Engineer: The surface this nanobody covers is a mostly helical patch on a thioredoxin-like protein from the Chryseobacterium group.

The target sequence is: MKTKITTSILLLFFTFSFSQQKYDDWEIAKKESQISNKKILIILTGSEWCKPCVKMEKNVIENTEFISYANLNLIILEINLKRHMDYDTKLVKDYVYFRDKYQANSLPSLILVNSEGKEISKISTGLNSLEKIMKELIKYK

The starting nanobody is: QVQLVESGGGLVQAGGSLRLSCAASGSISSFSAMGWYRQAPGKQRELVAAILFAGRTVYADSVKGRFTLSRDNAKNTVYLQMNSLKPEDTAVYYCNVWGIRDYWGQGTQVTVSS

This is the structural model for those sequences.
């Protein structure tokens, strides 16, 4: 009897966990954006080594308010650099392409674009603040 | 399960005031954000004001100091007090509540004559 209750609680916890669909390929993200009529949020980050990126991950990306908004309104394209990247040439090429295209010369950077890649907004400072990021994103809902 | 009904729109002279109300017909989780958006003919919908999950309020620059957003949890109602109205405030105003689900009202017309 107690074991069945504990198992049910764990199953409910798993079924109600928030998760964020993230893409790492521009052409897939573009297609999904066009199908869903959602804007694309490009995340340039290094979430396992870049200190401000680690803070953004914890304070913003993993926050329920961001996850809820993004699931309803955004396609997430994440370019997540590793500290040692000499064997992943696509990832480095994609980072360089988006950095140069949007003049996003710091990590982390957030770039909101339409389905054709036209820049709507860019956030390059204060990215550990959920309030600042949400204020900017909800403008374009 | 939740329906949002806007009211309080209408015609007003420039410099006048209106108070918009958004009443929810169901339970709104404390885990939700609430806001007002507006759309003028031929323009994109834009944010007017919002209350985020933590209770902090955000205003568009064009309305700061003139509009005040408030929430009455006992009545499941959000209010937008609009003072010093200008012709450029003319639009359909939509209430929006989001959290796990996204809810929109039907819109209320605000018309500010010069």
């Amino acid at each position: 009897m107690k074991t069945k209750i504990t198992t049910s609680i764990l199953l409910l916890f798993f079924t109600f966990s928030f998760s964020q669909q993230k893409y790492d390929d521009w052409e897939i993200a573009k297609k999904e954006s066009q199908i869903s009529n959602k804007k694309i949020l490009i995340i340039l980050t290094g979430s396992e080594w870049c200190k401000p990126c680690v803070k953004m991950e914890k304070n913003v990306i993993e926050n329920t308010e961001f996850i809820s908004y993004a699931n309803l309104n955004l396609i997430i394209l994440e370019i997540n650099l590793k500290r040692h990247m000499d064997y992943d040439t696509k990832l480095v090429k994609d980072y360089v392409y988006f950095r140069d295209k949007y003049q996003a010369n710091s990590l982390p950077s957030l770039i909101l674009v339409n389905s054709e890649g036209k820049e709507i907004s860019k956030i390059s400072t204060g990215l550990n603040s959920l309030e600042k990021i949400m204020k900017e994103l909800i403008k374009y809902k | 399960q939740v329906q949002l009904v806007e009211s309080g729109g209408g015609l007003v002279q420039a410099g006048g005031s209106l108070r918009l109300s958004c009443a929810a017909s169901g339970s709104i989780s404390s885990f939700s954000a609430m806001g007002w958006y507006r759309q003028a003919p031929g323009k994109q919908r834009e944010l007017v004001a919002a209350i985020l999950f933590a209770g902090r309020t955000v205003y568009a620059d064009s309305v700061k100091g003139r509009f005040t957003l408030s929430r009455d949890n006992a009545k499941n109602t959000v209010y937008l007090q609009m003072n010093s109205l200008k012709p450029e405030d003319t639009a359909v105003y939509y209430c929006n509540v989001w959290g796990i689900r996204d809810y929109w009202g039907q819109g209320t017309q605000v018309t500010v004559s010069s």

Numbering runs sequentially along each chain, not by an antibody scheme. How does the binder sit?

Analyst: The structures and binding effects are all computed, not measured, so they may be mistaken. The binder's CDR2 lies against target T64, E65, E131 and K135, and its CDR3 against S68, Y69, L72, I138 and K141. Binder framework residues Y37, R45, L47 and W104 gather around the end of the target chain, from I138 to K141.

Engineer: What does R56->A + G99->Y + D102->S do?

Analyst: It is predicted to bind far worse, with no reliable pose. At the start, R56 in CDR2 forms a salt bridge with target E131. In CDR3, the G99 backbone hydrogen-bonds to target S68, and D102 rests on L72 while pairing with K141. The mutations remove both charges and put a ring where there was no side chain, so the blame cannot be divided.

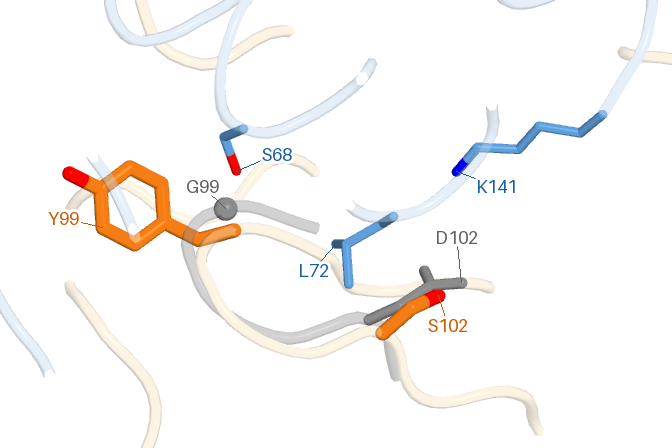
G99->Y and D102->S near target S68, L72 and K141, with old side chains gray, new ones orange and target residues blue. The close-ups each come from a single predicted structure, whose polar contacts are dashed; the description keeps to bonds found in a majority of the models.

Engineer: And A50->K + V58->I + D102->N?

Analyst: Predicted binding drops sharply, and no convincing complex forms. In CDR2, A50 only grazes target I138, while V58 lies against K135. A buried lysine could be costly there, as could losing the charge on D102, but neither is tested separately here.

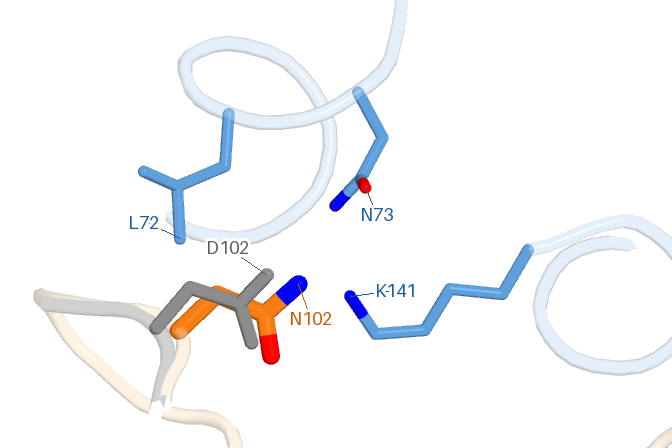
D102->N overlaid on the earlier pose, with target L72, N73 and K141.

Engineer: What about D102->Q alone?

Analyst: Predicted binding is essentially unchanged, so the starting design remains the running best. Glutamine still leans on target L72, and trades the salt bridge for hydrogen bonds to N73 and K141. A neutral polar group can apparently stand in for the charge.

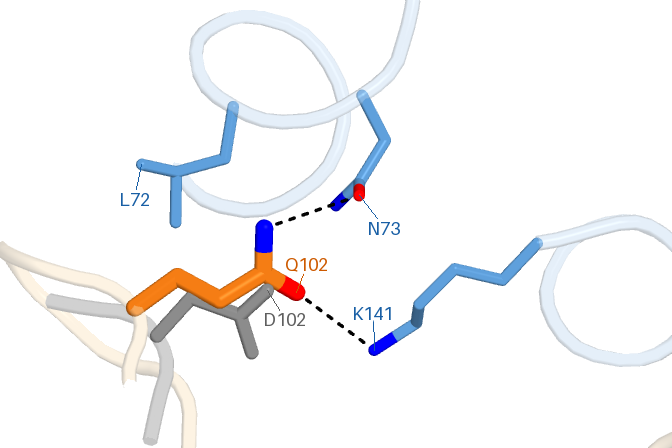
D102->Q beside target L72, N73 and K141.

Engineer: And D102->A?

Analyst: That is predicted to diminish binding greatly, leaving the pose unresolved. Alanine cannot hydrogen-bond to target K141 through its side chain and offers L72 less surface. Taken with glutamine, this suggests the position needs reach and a polar tip.

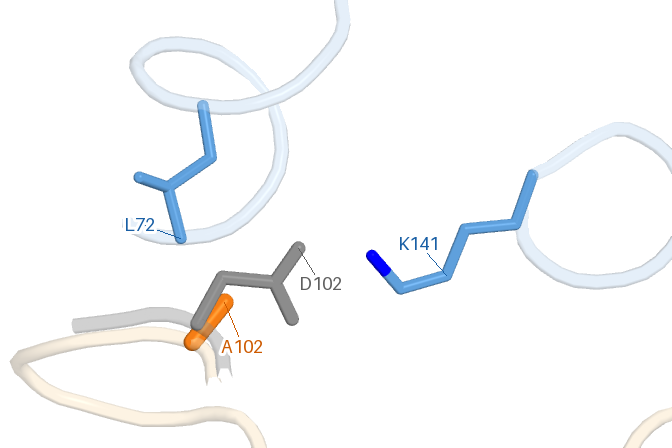
D102->A superimposed on the earlier pose, near target L72 and K141.

Engineer: How does N96->E fare?

Analyst: It is predicted to bind much worse, with no dependable pose. N96, at the base of CDR3, just brushes target K141. An acid near a lysine sounds attractive, but D102 already pairs with that lysine, and another carboxylate may be hard to accommodate. The contacts alone do not explain the loss.

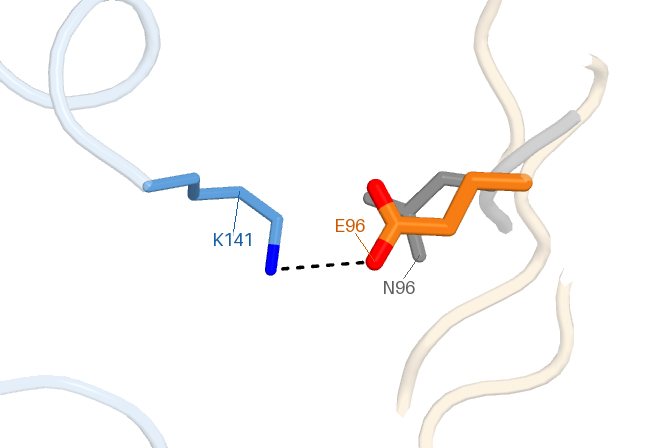
N96->E next to target K141.

Engineer: What happens with F53->V + R56->K + G99->A?

Analyst: The prediction shows no real change in binding, and the start is kept. In CDR2, V53 loses phenylalanine's contact with target T64 but retains the packing and backbone hydrogen bond with E65. K56 preserves the salt bridge to E131. A99 gives up the bond to S68 and skims L72, so that bond seems dispensable in this combination.

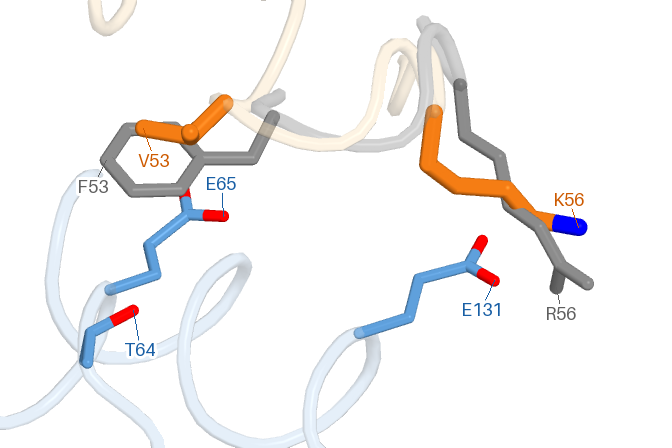
F53->V and R56->K with target T64, E65 and E131.

Engineer: And R56->N by itself?

Analyst: This is predicted to boost binding, and it becomes the running best. Arginine lies against target E131 and forms a salt bridge with it, whereas asparagine hardly reaches it. The contacts do not account for the gain. Possibly an exposed salt bridge earns little once the costs of shedding water and ordering a long side chain are paid.

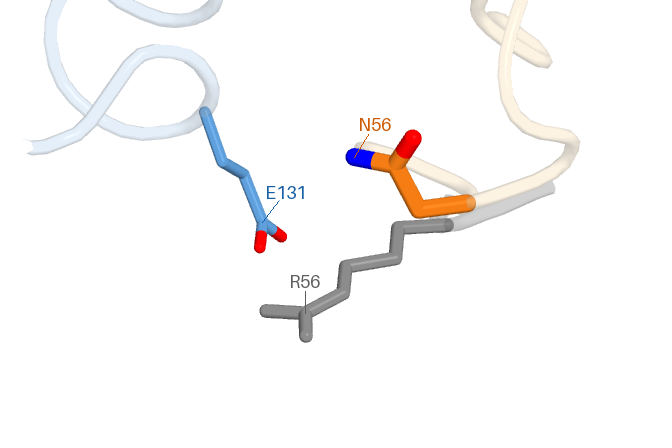
R56->N beside target E131.

Engineer: On that background, what of A50->V + L52->Q + G99->E?

Analyst: Binding is predicted to be far worse, and the pose becomes uncertain. Valine adds branching near target I138, glutamine replaces a CDR2 leucine that rests on E65, and glutamate brings bulk and charge to a glycine position. Any of these could disturb the fit.

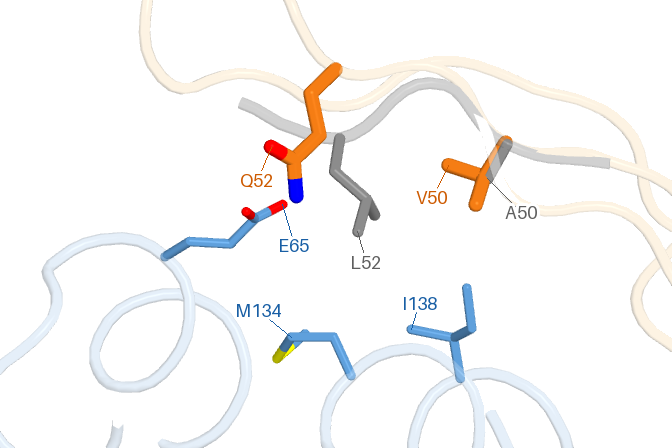
L52->Q and A50->V overlaid on the earlier pose, with target E65, M134 and I138.

Engineer: What about F53->M + T57->F + I100->L?

Analyst: The design is predicted to bind better and takes over as the running best. M53 keeps the packing and backbone bond with target E65, though it lacks the ring's contacts with T64 and S68. Neighbouring binder A54 gains its own backbone bond to E65. F57 only grazes E131, as threonine did. In CDR3, L100 moves from skimming S68 and L72 to resting on target F18. Better seating of either loop could be responsible.

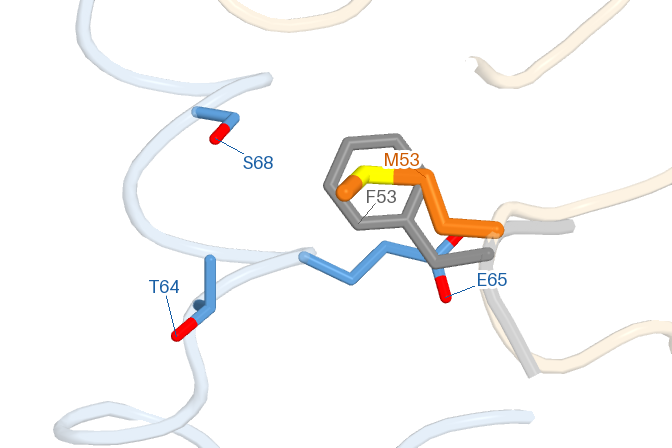
F53->M with target T64, E65 and S68.

Engineer: And V58->L + L100->W + D102->E?

Analyst: Those are predicted to diminish binding substantially. L58 keeps target K135 but exchanges I138 for E131. W100 loses F18 and only brushes L72. E102 retains the K141 salt bridge without aspartate's packing on L72. Although binder L52 gains contact with E65, the lost hydrophobic contacts plausibly matter more.

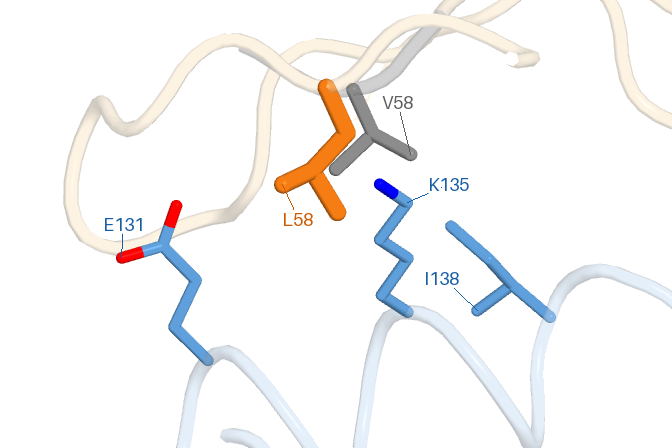
V58->L among target E131, K135 and I138.

Engineer: How about L52->R + M53->R + W98->F?

Analyst: Much worse binding is predicted, without a trustworthy pose. Arginines might seem suited to target E65, but position 52 also borders the hydrophobic M134 and I138. In CDR3, W98 lies against target Y69 and K141, and a smaller ring may leave a gap. The effects cannot be separated.

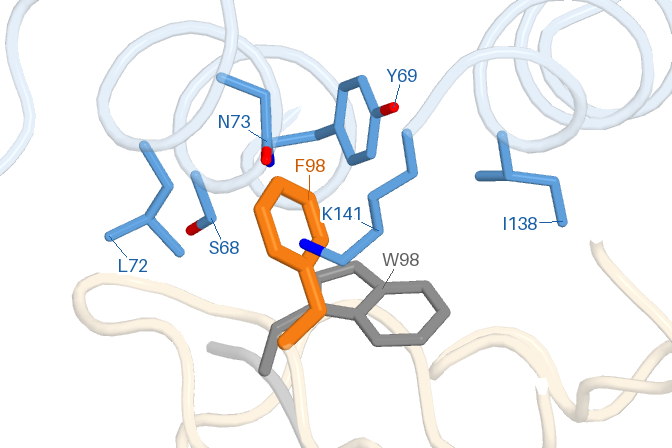
W98->F superimposed on the earlier pose, with target S68, Y69, L72, N73, I138 and K141.

Engineer: What does V58->G + G99->K + D102->F give?

Analyst: A steep fall in predicted binding, with no settled complex. Glycine removes the side chain that covers target K135 and I138. Lysine may crowd position 99, now in light contact with S68 and L72. Phenylalanine, like alanine before it, offers K141 no polar tip.

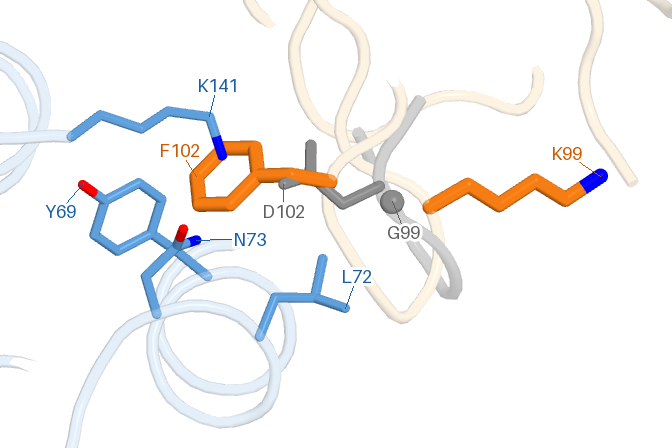
D102->F and G99->K overlaid on the earlier pose, near target Y69, L72, N73 and K141.

Engineer: And A54->S + G99->L + D102->Q?

Analyst: It is predicted to bind far worse, and its placement is unclear. Q102 was tolerated alone in the starting design, which points toward the other mutations. Leucine may be too large at 99, or serine may unsettle the CDR2 turn where A54 bonds to target E65.

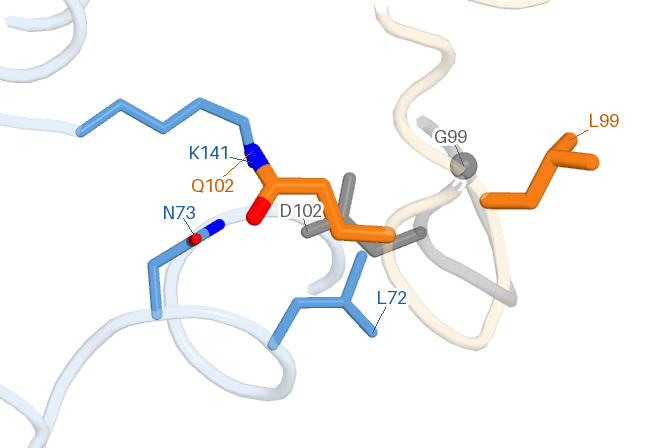
D102->Q and G99->L laid onto the earlier pose, beside target L72, N73 and K141.

Engineer: What about A54->Y on its own?

Analyst: The mutation is predicted to diminish binding. Tyrosine lies against target E65, but alanine's backbone hydrogen bond to that residue disappears. The ring's packing apparently does not repay the disturbance to this turn.

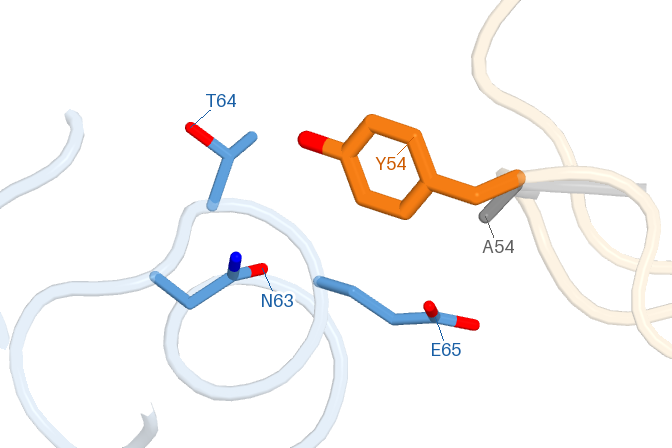
A54->Y near target N63, T64 and E65, with the old binder laid onto the new pose.

Engineer: And N56->T + N96->R + L100->R?

Analyst: Predicted binding is far worse, and the binder shifts. N56 in the running best hydrogen-bonds to target E131, whereas T56 bonds to E65. R96 leaves K141 for the backbone of I138, and R100 loses F18 and only grazes K141. Binder L52 and A54 gain packing, but framework Y37 and R45 lose their hydrogen bonds to the backbone of target I138 and K141. Added positive charge near K141 may dislodge this anchor.

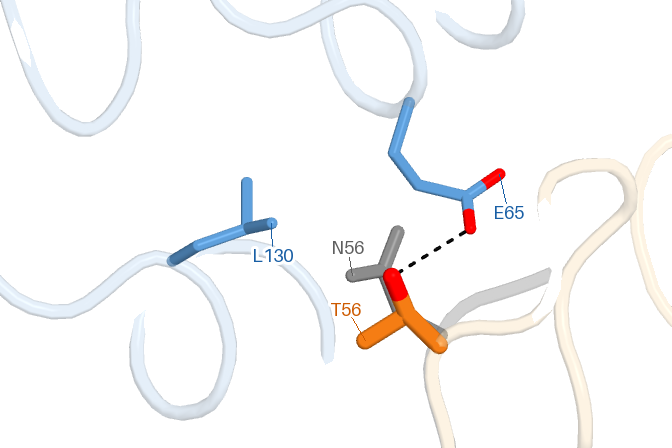
N56->T with target E65 and L130, the old binder superimposed on the new pose.

Engineer: How does A54->Y + R101->V + D102->S turn out?

Analyst: It too is predicted to bind much worse. Here Y54 keeps the backbone bond to target E65, packs against T64 and E65, and hydrogen-bonds to S68. However, V101 and S102 make no lasting target contact, so CDR3 loses its salt bridge to K141 and some hold on L72. Binder N56 also lets go of E131, and V58 of I138. The ring's local gains seem to come at the expense of the wider fit.

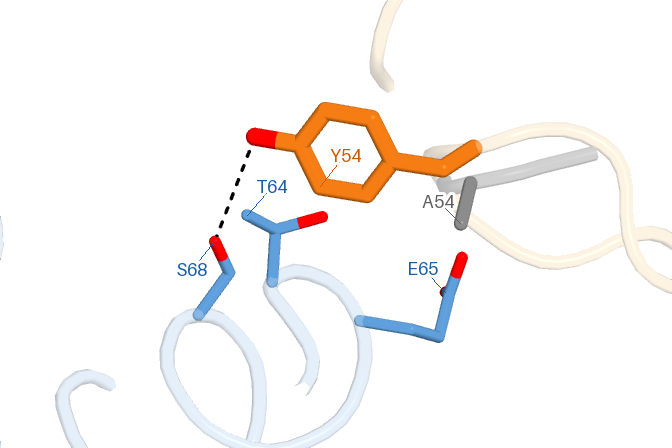
A54->Y with target T64, E65 and S68, the old binder overlaid on the new pose.

Engineer: What about A50->F + N56->R + V58->Q?

Analyst: This is predicted to boost binding, making it the running best. The restored R56 now forms its salt bridge with target E65, while lying along L130 and E131. Q58 retains valine's contacts with K135 and I138, and F50, like alanine, only brushes I138. Binder L52 gains packing on E65 and I138, and W98 on S68, though the A54 bond to E65 and the L100 contact with F18 are lost. No single mutation can take the credit, but arginine's value at 56 seems to depend on its surroundings.

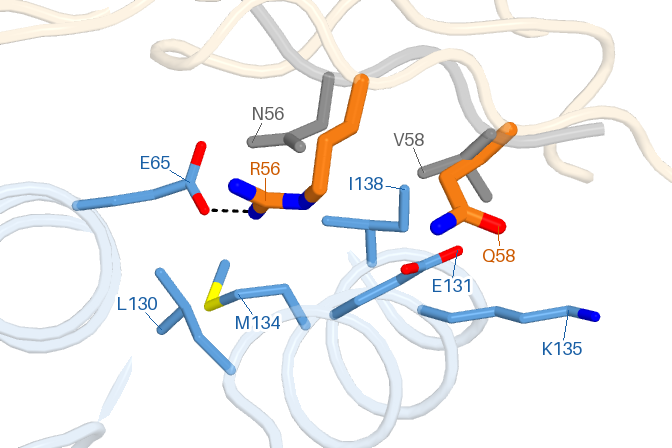
V58->Q and N56->R among target E65, L130, E131, M134, K135 and I138.

Engineer: Which design is best overall?

Analyst: That last one, which is predicted to bind far better than the start and has a confidently modelled interface. It carries A50->F + F53->M + T57->F + V58->Q + I100->L, with position 56 back at arginine.

Its sequence is: QVQLVESGGGLVQAGGSLRLSCAASGSISSFSAMGWYRQAPGKQRELVAFILMAGRFQYADSVKGRFTLSRDNAKNTVYLQMNSLKPEDTAVYYCNVWGLRDYWGQGTQVTVSS

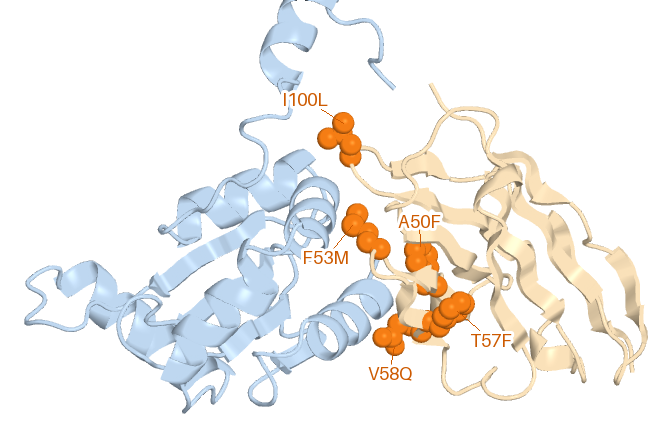
The final complex, with the target pale blue, the binder pale orange and side chains that differ from the start as orange spheres.

Engineer: So what does this target want from a binder?

Analyst: The predictions favor a firm hold on the target's chain end, with binder Y37 and R45 bonding to the backbone of I138 and K141, and L47 and W104 packing alongside. Position 102 needs a polar side chain that meets both L72 and K141, as aspartate and glutamine do. The best design keeps N96 bonded to K141 and the large W98 ring across S68, Y69, L72 and M134.

In CDR2, they favor a backbone bond from 53 to target E65, leucine at 52, a small residue at 54, and valine or glutamine at 58 covering K135 and I138. Asparagine or arginine can suit 56, depending on its neighbours.

They argue against alanine at 102, tyrosine at 54 and glutamate at 96. Arginine at 96, anything larger than alanine at 99, and polar replacements for L52 also look unfavorable, though these appear only alongside other mutations.